# Mutating a nanobody against a bacterial plasmid stabilization protein

The nanobody covered a mixed surface on its target, a bacterial plasmid stabilization protein. The patch took in the amino terminus, two helical segments, an asparagine-rich loop and strands bearing hydrophobic and basic side chains. Every structure and binding outcome described here was computed rather than measured.

Target: MRLVITEKAEKDLAGLDRRTSQRIRDAFDVMITNVNMVDLKKLKGTRDRWRLRVGDYRVLLQIVGDEATVYALRVKHRKEAYK

Starting nanobody: QVQLVESGGGLVQAGGSLRLSCVVSGSIPNLLNMGWYRQAPGKQRELVAAINVYGSTYYVDSVKGRFTISKDNAKKTVYLQMNSLKPEDTADYFCNLVILSDGIENVWGQGTQVTVSS

Backbone model:
């Protein structure tokens, strides 16, 4: 897959400490070559929205299958992802 | 219906080389990535190498520098070039496709046996 990080997701990542931000970016690198090595779940009631779990963080994704492209939309702590 | 047929396995002496092929037939909607897995007797199936539709590759550390995954889109074929083979590479090797449908789906071939003698 190809990864596109949206402006909102980049801003979310910039708000994290460097080590946490890098851990999430490393998970993206794994995801784009091997989705089986990452913790993905499809979000109920959506056509193409997914959640990537990285430690205490959740990444909202959109996966466009016919383009083999994943968009990282938002990055939130688990306490904030459900509000 | 998508089908995967592996070939190229066999018996080889340590230090030798083999090239595995995986021919894909049928329509492949929403393909995300392709890969090779292996399973030794009594062990879990493990990822060996993966390649996505844009050509980016991944290798497990134990095969880096020895194995090369590649693809030929015109032939709908995925390859695994295995060099400097070791007895610990002995396993059943499985081709894998990852497809986006309602969820993430894995399509598997029947496997091809690789045996590396010392």
């Amino acid at each position: 897959m190809r990864l596109v990080i949206t402006e909102k997701a980049e801003k979310d990542l910039a708000g994290l400490d460097r080590r946490t931000s890098q851990r999430i970016r490393d998970a993206f690198d794994v995801m784009i070559t091997n989705v089986n090595m990452v913790d993905l779940k499809k979000l109920k009631g959506t056509r193409d929205r997914w959640r990537l779990r990285v430690g205490d963080y959740r990444v909202l994704l959109q996966i466009v299958g016919d383009e083999a492209t994943v968009y990282a939309l938002r990055v939130k702590h688990r306490k904030e992802a459900y509000k | 219906q998508v089908q995967l047929v592996e070939s190229g396995g066999g018996l080889v002496q340590a230090g030798g080389s083999l090239r595995l092929s995986c021919v894909v037939s049928g329509s492949i909607p929403n393909l995300l990535n392709m890969g090779w897995y292996r399973q030794a007797p009594g062990k879990q199936r493990e990822l060996v190498a993966a390649i996505n539709v844009y050509g980016s590759t991944y290798y497990v550390d134990s095969v880096k520098g020895r194995f090369t995954i590649s693809k030929d889109n015109a032939k709908k074929t995925v390859y695994l070039q295995m060099n400097s083979l070791k007895p610990e590479d002995t396993a059943d090797y499985f081709c894998n496709l990852v497809i986006l449908s309602d969820g993430i789906e894995n399509v598997w071939g029947q496997g091809t046996q690789v045996t590396v003698s010392s």

Residues are numbered sequentially along each chain, not by an antibody scheme. Each variant was built on and compared with the working design, the best one up to that point.

## 1. N30Y/N33T/Y54K/V98Y

With N30Y/N33T/Y54K/V98Y in the binder, predicted affinity fell sharply, and no reliable complex emerged. Binder Asn30, Asn33 and Tyr54 had hydrogen-bonded to the target backbone at Asp66, Thr33 and Glu67, respectively, while binder Val98 lay against target Val35. The loss could not be assigned to any one mutation, and the starting sequence remained the working design.

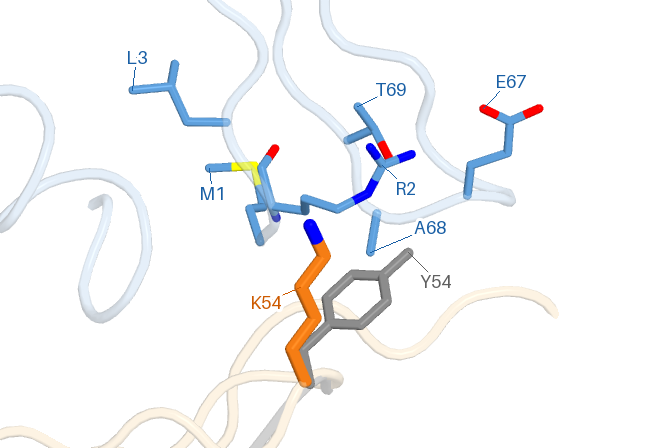
Y54K overlaid on the earlier pose near target Met1, Arg2, Glu67 and Ala68, with the old side chain gray, the new one orange and target residues blue. The close-ups each come from a single predicted structure, whose polar contacts are dashed; the text follows the consensus of the predictions, so the two can differ.

## 2. N96L

The N96L variant was predicted to lose much of its affinity and was dropped. Asn96, in the binder's CDR3, had only grazed target Asn36, and the leucine version could not be placed with confidence. So faint a contact did not explain the loss, although leucine may suit this polar neighborhood poorly.

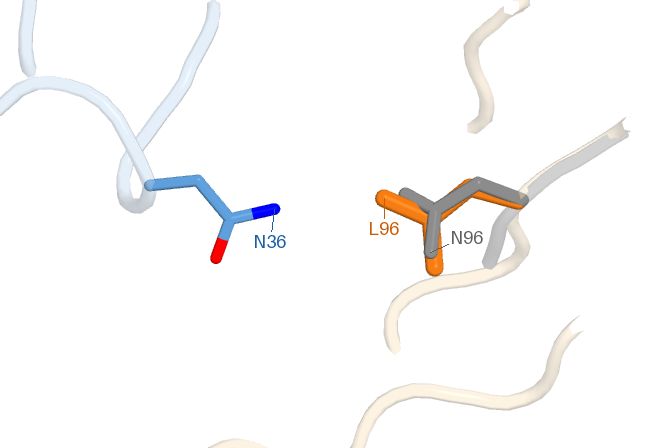
N96L overlaid on the earlier pose beside target Asn36.

## 3. G103L

The modelled interaction between the target and the G103L variant suffered badly. Binder Gly103 had sat at the edge of target Trp50, and leucine left no dependable pose. Its bulk may have disturbed the CDR3 loop. Glycine was kept.

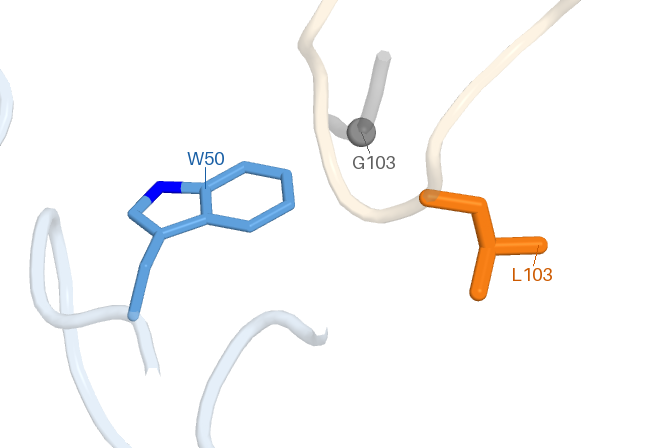
G103L beside target Trp50.

## 4. V53L

V53L was expected to make binding neither stronger nor weaker. Either side chain at this CDR2 position merely brushed target Ala68, so the extra carbon apparently found little to cover. Binder Ile104 picked up a contact with target Leu40 without evident benefit, and the mutation was not retained.

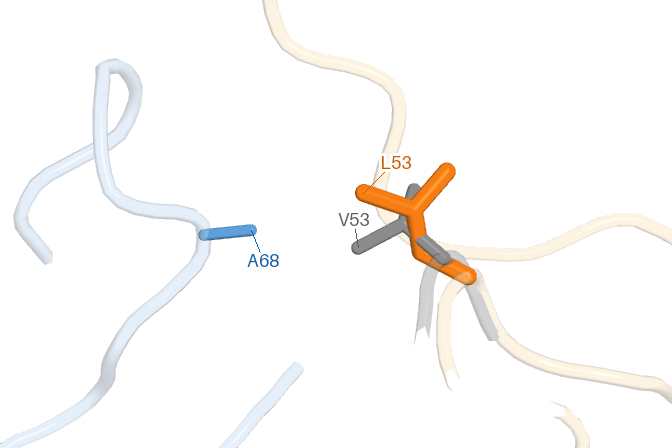
V53L beside target Ala68.

## 5. V98L

In the prediction, the V98L variant engaged the target far less strongly than the working design did. Binder Val98 had rested against target Val35, whereas leucine gave no trustworthy complex. Both are hydrophobic, which suggested that space was too tight for the longer side chain. Valine stayed.

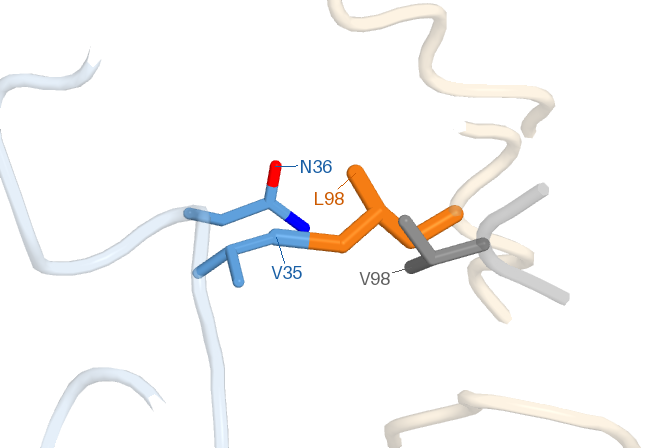
V98L near target Val35 and Asn36.

## 6. T57Q

Set against the working design, the T57Q variant was an equivalent binder by prediction and was not adopted. Threonine and glutamine at this CDR2 position both only skimmed target Thr33. Elsewhere, binder Leu100 gained contact with target Gly65, while binder Tyr58 lost contact with target Met37.

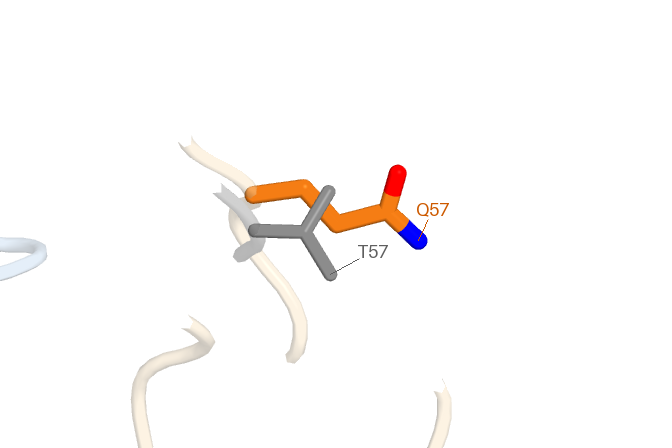
T57Q, with no target residue close enough to be drawn.

## 7. A50S

With A50S in the binder, predicted affinity rose, and this became the working design. Serine in CDR2 lay against target Asn34, as alanine had. Nearby, binder Leu32 gained contact with target Val35, and binder Asn33 formed a hydrogen bond to that residue's backbone. The hydroxyl showed no hydrogen bond to the target in this model, so the benefit may have come from better seating of its neighbors.

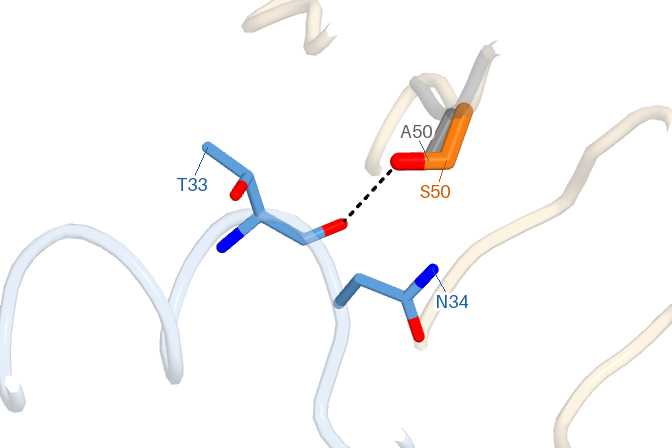
A50S beside target Thr33 and Asn34.

## 8. P29S/V98T/D102E/G103T

The P29S/V98T/D102E/G103T variant gained predicted affinity, and all four mutations were carried forward. Binder Thr98, about the size of valine but polar, traded contact with target Val35 for a hydrogen bond to target Asn36. Binder Glu102 preserved aspartate's salt bridge and backbone hydrogen bond with target Lys42. Binder position 29 still had no steady contact, and position 103 stayed marginal to target Trp50.

Elsewhere, binder Ser50 now hydrogen-bonded to target Asn34, and binder Asn52 and Leu100 met target Thr33 and Gly65, respectively. Binder Tyr37 lost its bond to target Asn36. No single mutation could be credited with the gain.

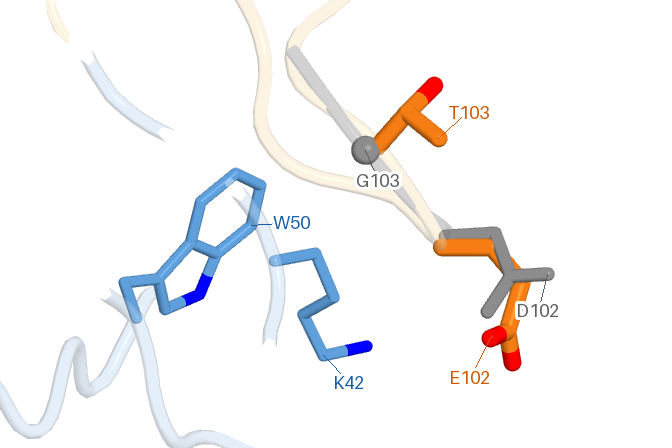
D102E and G103T near target Lys42 and Trp50.

## 9. S56D

The computed interaction between the target and the S56D variant was essentially unaffected. Serine in CDR2 had brushed target Thr33, and aspartate also brushed target Met1, but its charge found no salt-bridge partner. Small contact changes around target Thr33 and Asn34 brought no net gain, so serine remained.

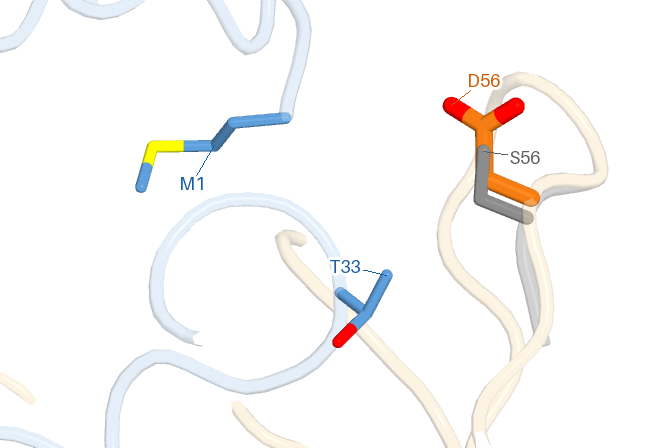
S56D near target Met1 and Thr33.

## 10. N52S/V53G/Y54F/T103I

N52S/V53G/Y54F/T103I was expected to make binding much weaker and was discarded. Binder Asn52 had hydrogen-bonded to the backbone of target Met1 and Ile32, which the shorter serine scarcely reached. Binder Phe54, lacking tyrosine's hydroxyl, kept contact with target Arg2 but lost Met1, Ala68 and the bond to the Glu67 backbone. Binder positions 53 and 103 remained peripheral. The loss of CDR2's backbone bonds was a plausible cause, though no mutation was isolated.

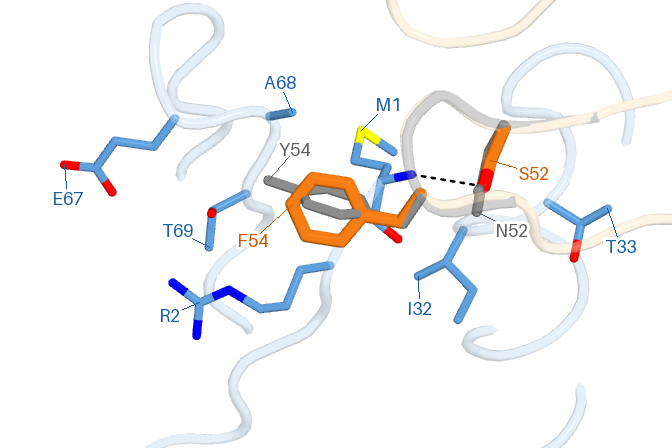
Y54F and N52S near target Met1, Arg2, Ile32, Thr33, Glu67 and Ala68.

## 11. S56L

The S56L variant was modelled as engaging the target about as strongly as the working design did. Where binder Ser56 had grazed target Thr33, leucine settled against target Ile32. This hydrophobic contact was perhaps too peripheral to matter, and leucine, like aspartate, was not kept.

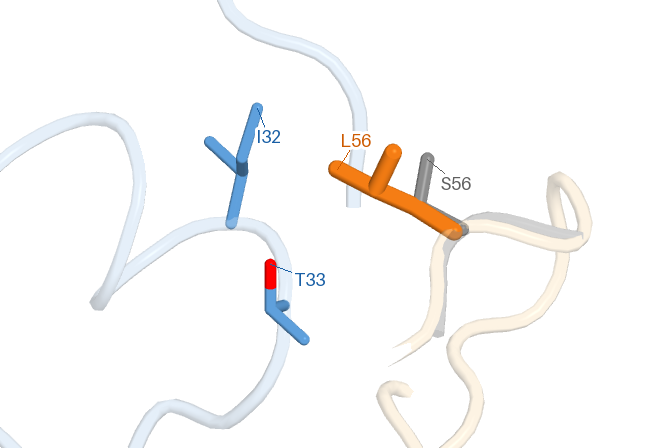
S56L near target Ile32 and Thr33.

## 12. N30D/L32F/N33V/N52W

Set against the working design, the N30D/L32F/N33V/N52W variant was predicted to be a far weaker binder. The pose shifted, and all three mutated CDR1 positions lost steady contact, including their bonds to the backbone of target Asp66 and Val35. Binder Trp52 lay against target Met1 and Val35 but made none of asparagine's backbone bonds, and binder Ser50 lost target Asn34. The new hydrophobic contacts apparently could not replace the polar network, and the variant was dropped.

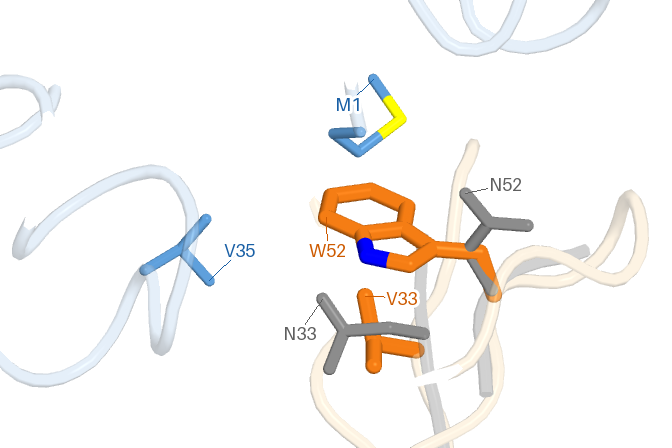
N52W and N33V near target Met1 and Val35, with the old binder overlaid on the new pose.

## 13. Y58L

With Y58L in the binder, predicted affinity rose, giving a new working design. Tyrosine in CDR2 had touched target Thr33 and Met37, while leucine kept only Thr33. However, binder Asn33 gained contact with target Thr33, and framework Tyr37 of the binder formed a hydrogen bond to target Asn34. The smaller side chain may have let this face settle better, although both contacts had also appeared with S56D to no advantage.

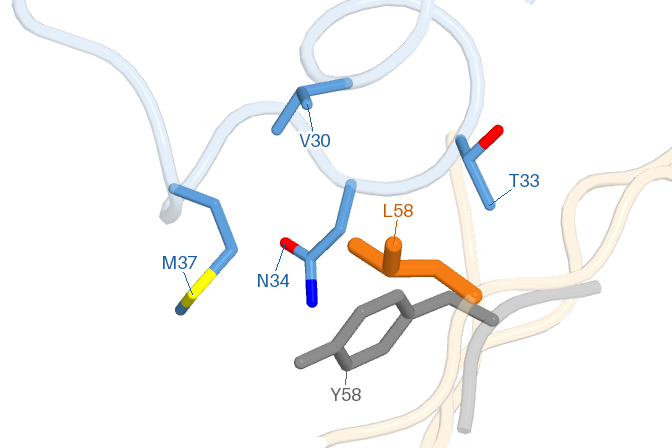
Y58L near target Val30, Thr33, Asn34 and Met37.

## 14. S50G

The S50G variant lost a great deal of predicted affinity. Binder Ser50 had nestled against target Asn34 and hydrogen-bonded to it, whereas glycine hardly reached it. Binder Tyr37 also lost its bond to target Asn34, and binder Asn52 and Tyr54 lost theirs to the backbone of target Met1 and Glu67. A small side chain here seemed to support the surrounding network, and serine was kept.

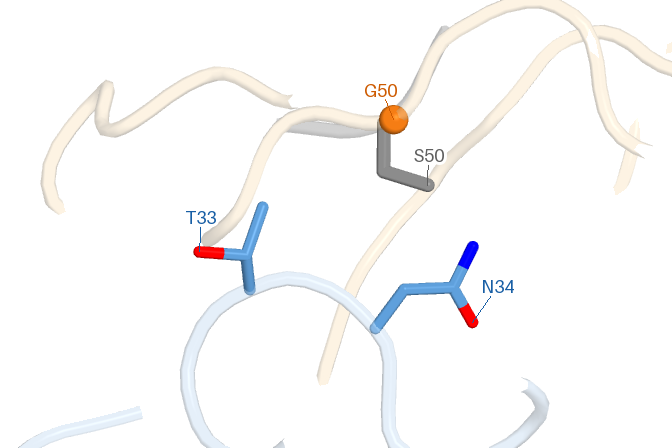
S50G beside target Thr33 and Asn34.

## 15. S50T/Y54F/L58F/T98F

The predicted interaction between the target and the S50T/Y54F/L58F/T98F variant suffered severely, with no credible pose. The mutations removed the hydroxyls of binder Tyr54 and Thr98, residues that had bonded to target Glu67 and Asn36. They also added bulk at binder positions 50, 58 and 98, near target Thr33 to Asn36. Lost bonds or crowding could have been responsible, and none of the changes was retained.

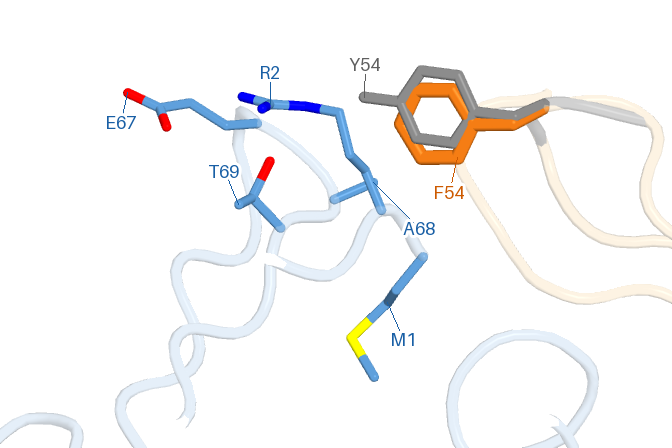
Y54F overlaid on the earlier pose near target Met1, Arg2, Glu67 and Ala68.

## 16. L31I

There was reason to expect that L31I would leave binding about the same. Both isomers at this CDR1 position made only glancing contact with target Ala68, so their branching probably mattered little. Leucine stayed.

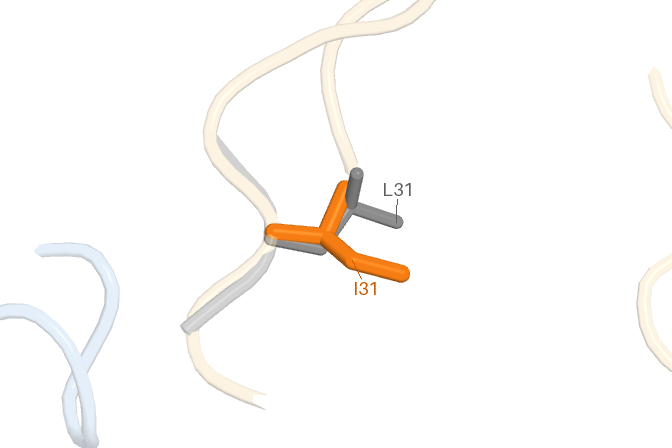
L31I, with no target residue close enough to be drawn.

## 17. N30S/Y54L/T98V/L100S

The N30S/Y54L/T98V/L100S variant was computed to engage the target far less strongly than the working design did and was rejected. No convincing complex was obtained. Binder Leu100 had covered target Trp50, Ile63 and Gly65, a largely hydrophobic patch that serine would fill poorly. The other mutations replaced residues bonded to target Asp66, Glu67 and Asn36, so the causes could not be separated.

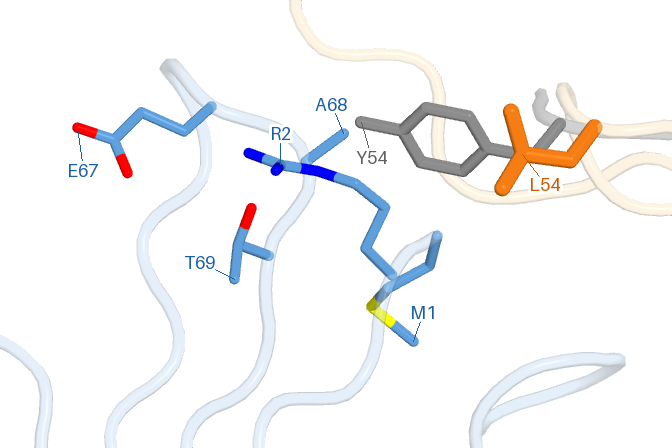
Y54L near target Met1, Arg2, Glu67 and Ala68.

## 18. N52F

Set against the working design, the N52F variant was a far weaker binder by prediction, and its placement was uncertain. Phenylalanine is bulkier than asparagine and has no side-chain group to hydrogen-bond with the backbone of target Met1 and Ile32. Together with the serine and tryptophan variants, this suggested that binder position 52 needed both the reach and the polarity of asparagine, which was kept.

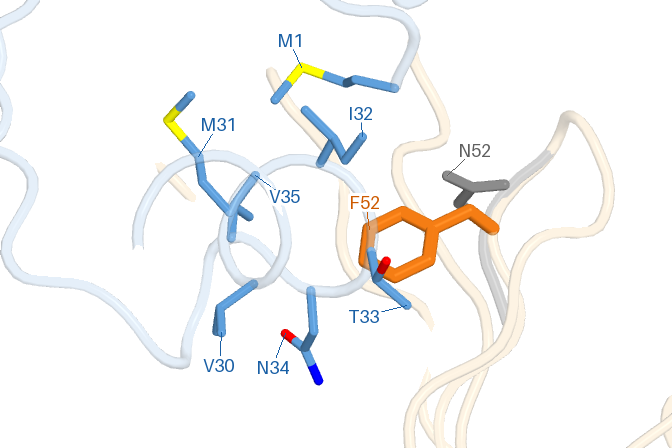
N52F overlaid on the earlier pose near target Met1, Ile32, Thr33 and Val35.

## 19. L31V/L32I/I51P/Y54N

With L31V/L32I/I51P/Y54N in the binder, predicted affinity fell steeply, and no pose could be trusted. Binder Leu32 had rested against target Met1 and Val35, and the ring of binder Tyr54 against target Met1, Arg2 and Ala68. Binder positions 31 and 51 had been marginal, though proline could have distorted the start of CDR2. The individual effects were unresolved, and the working design stood.

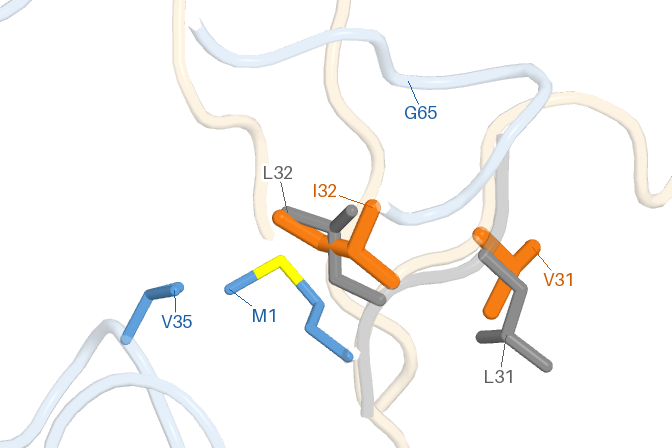
L32I and L31V near target Met1, Val35 and Gly65.

## The final design

Variant 13 was the best overall. It carried P29S/A50S/Y58L/V98T/D102E/G103T and was predicted to bind far better than the starting nanobody, with a confidently modelled interface.

Final nanobody: QVQLVESGGGLVQAGGSLRLSCVVSGSISNLLNMGWYRQAPGKQRELVASINVYGSTLYVDSVKGRFTISKDNAKKTVYLQMNSLKPEDTADYFCNLTILSETIENVWGQGTQVTVSS

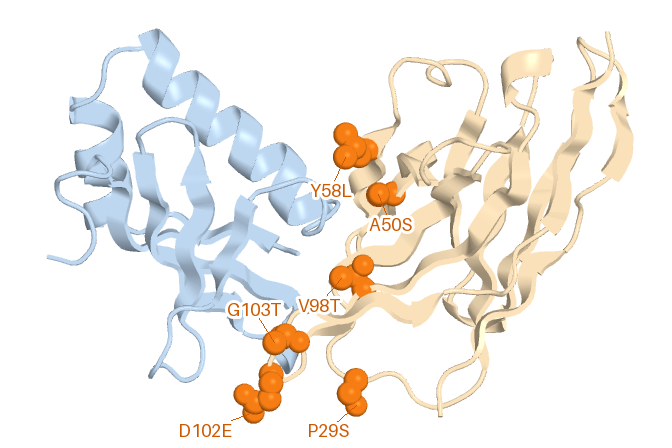
The final complex, with the target pale blue, the binder pale orange and side chains that differ from the start shown as orange spheres.

## What this target wants

The predictions favored compact polar side chains against the target stretch from Ile32 to Asn36. Binder Ser50 and Tyr37 bonded to target Asn34, binder Thr98 and Asn106 to target Asn36, and binder Asn30, Asn33, Asn52 and Tyr54 to target backbone. Every variant that replaced Tyr54 fared much worse in the models, though it was never changed alone.

Hydrophobic residues framed this network: binder Leu32 against target Met1 and Val35, Leu47 against Met37, Leu100 against Trp50 and Ile63, and Ile104 against Val35 and Trp50. Leucine was preferred to tyrosine at binder position 58. Binder Glu102 kept a backbone bond to target Lys42, but its salt bridge was absent from the final model, leaving the need for an acid uncertain.

The predictions argued against glycine at binder position 50, an aromatic ring at 52, side chains larger than valine or threonine at 98, and leucine at 96 or 103. The single mutations tried at peripheral binder positions 31, 53, 56 and 57 made little predicted difference.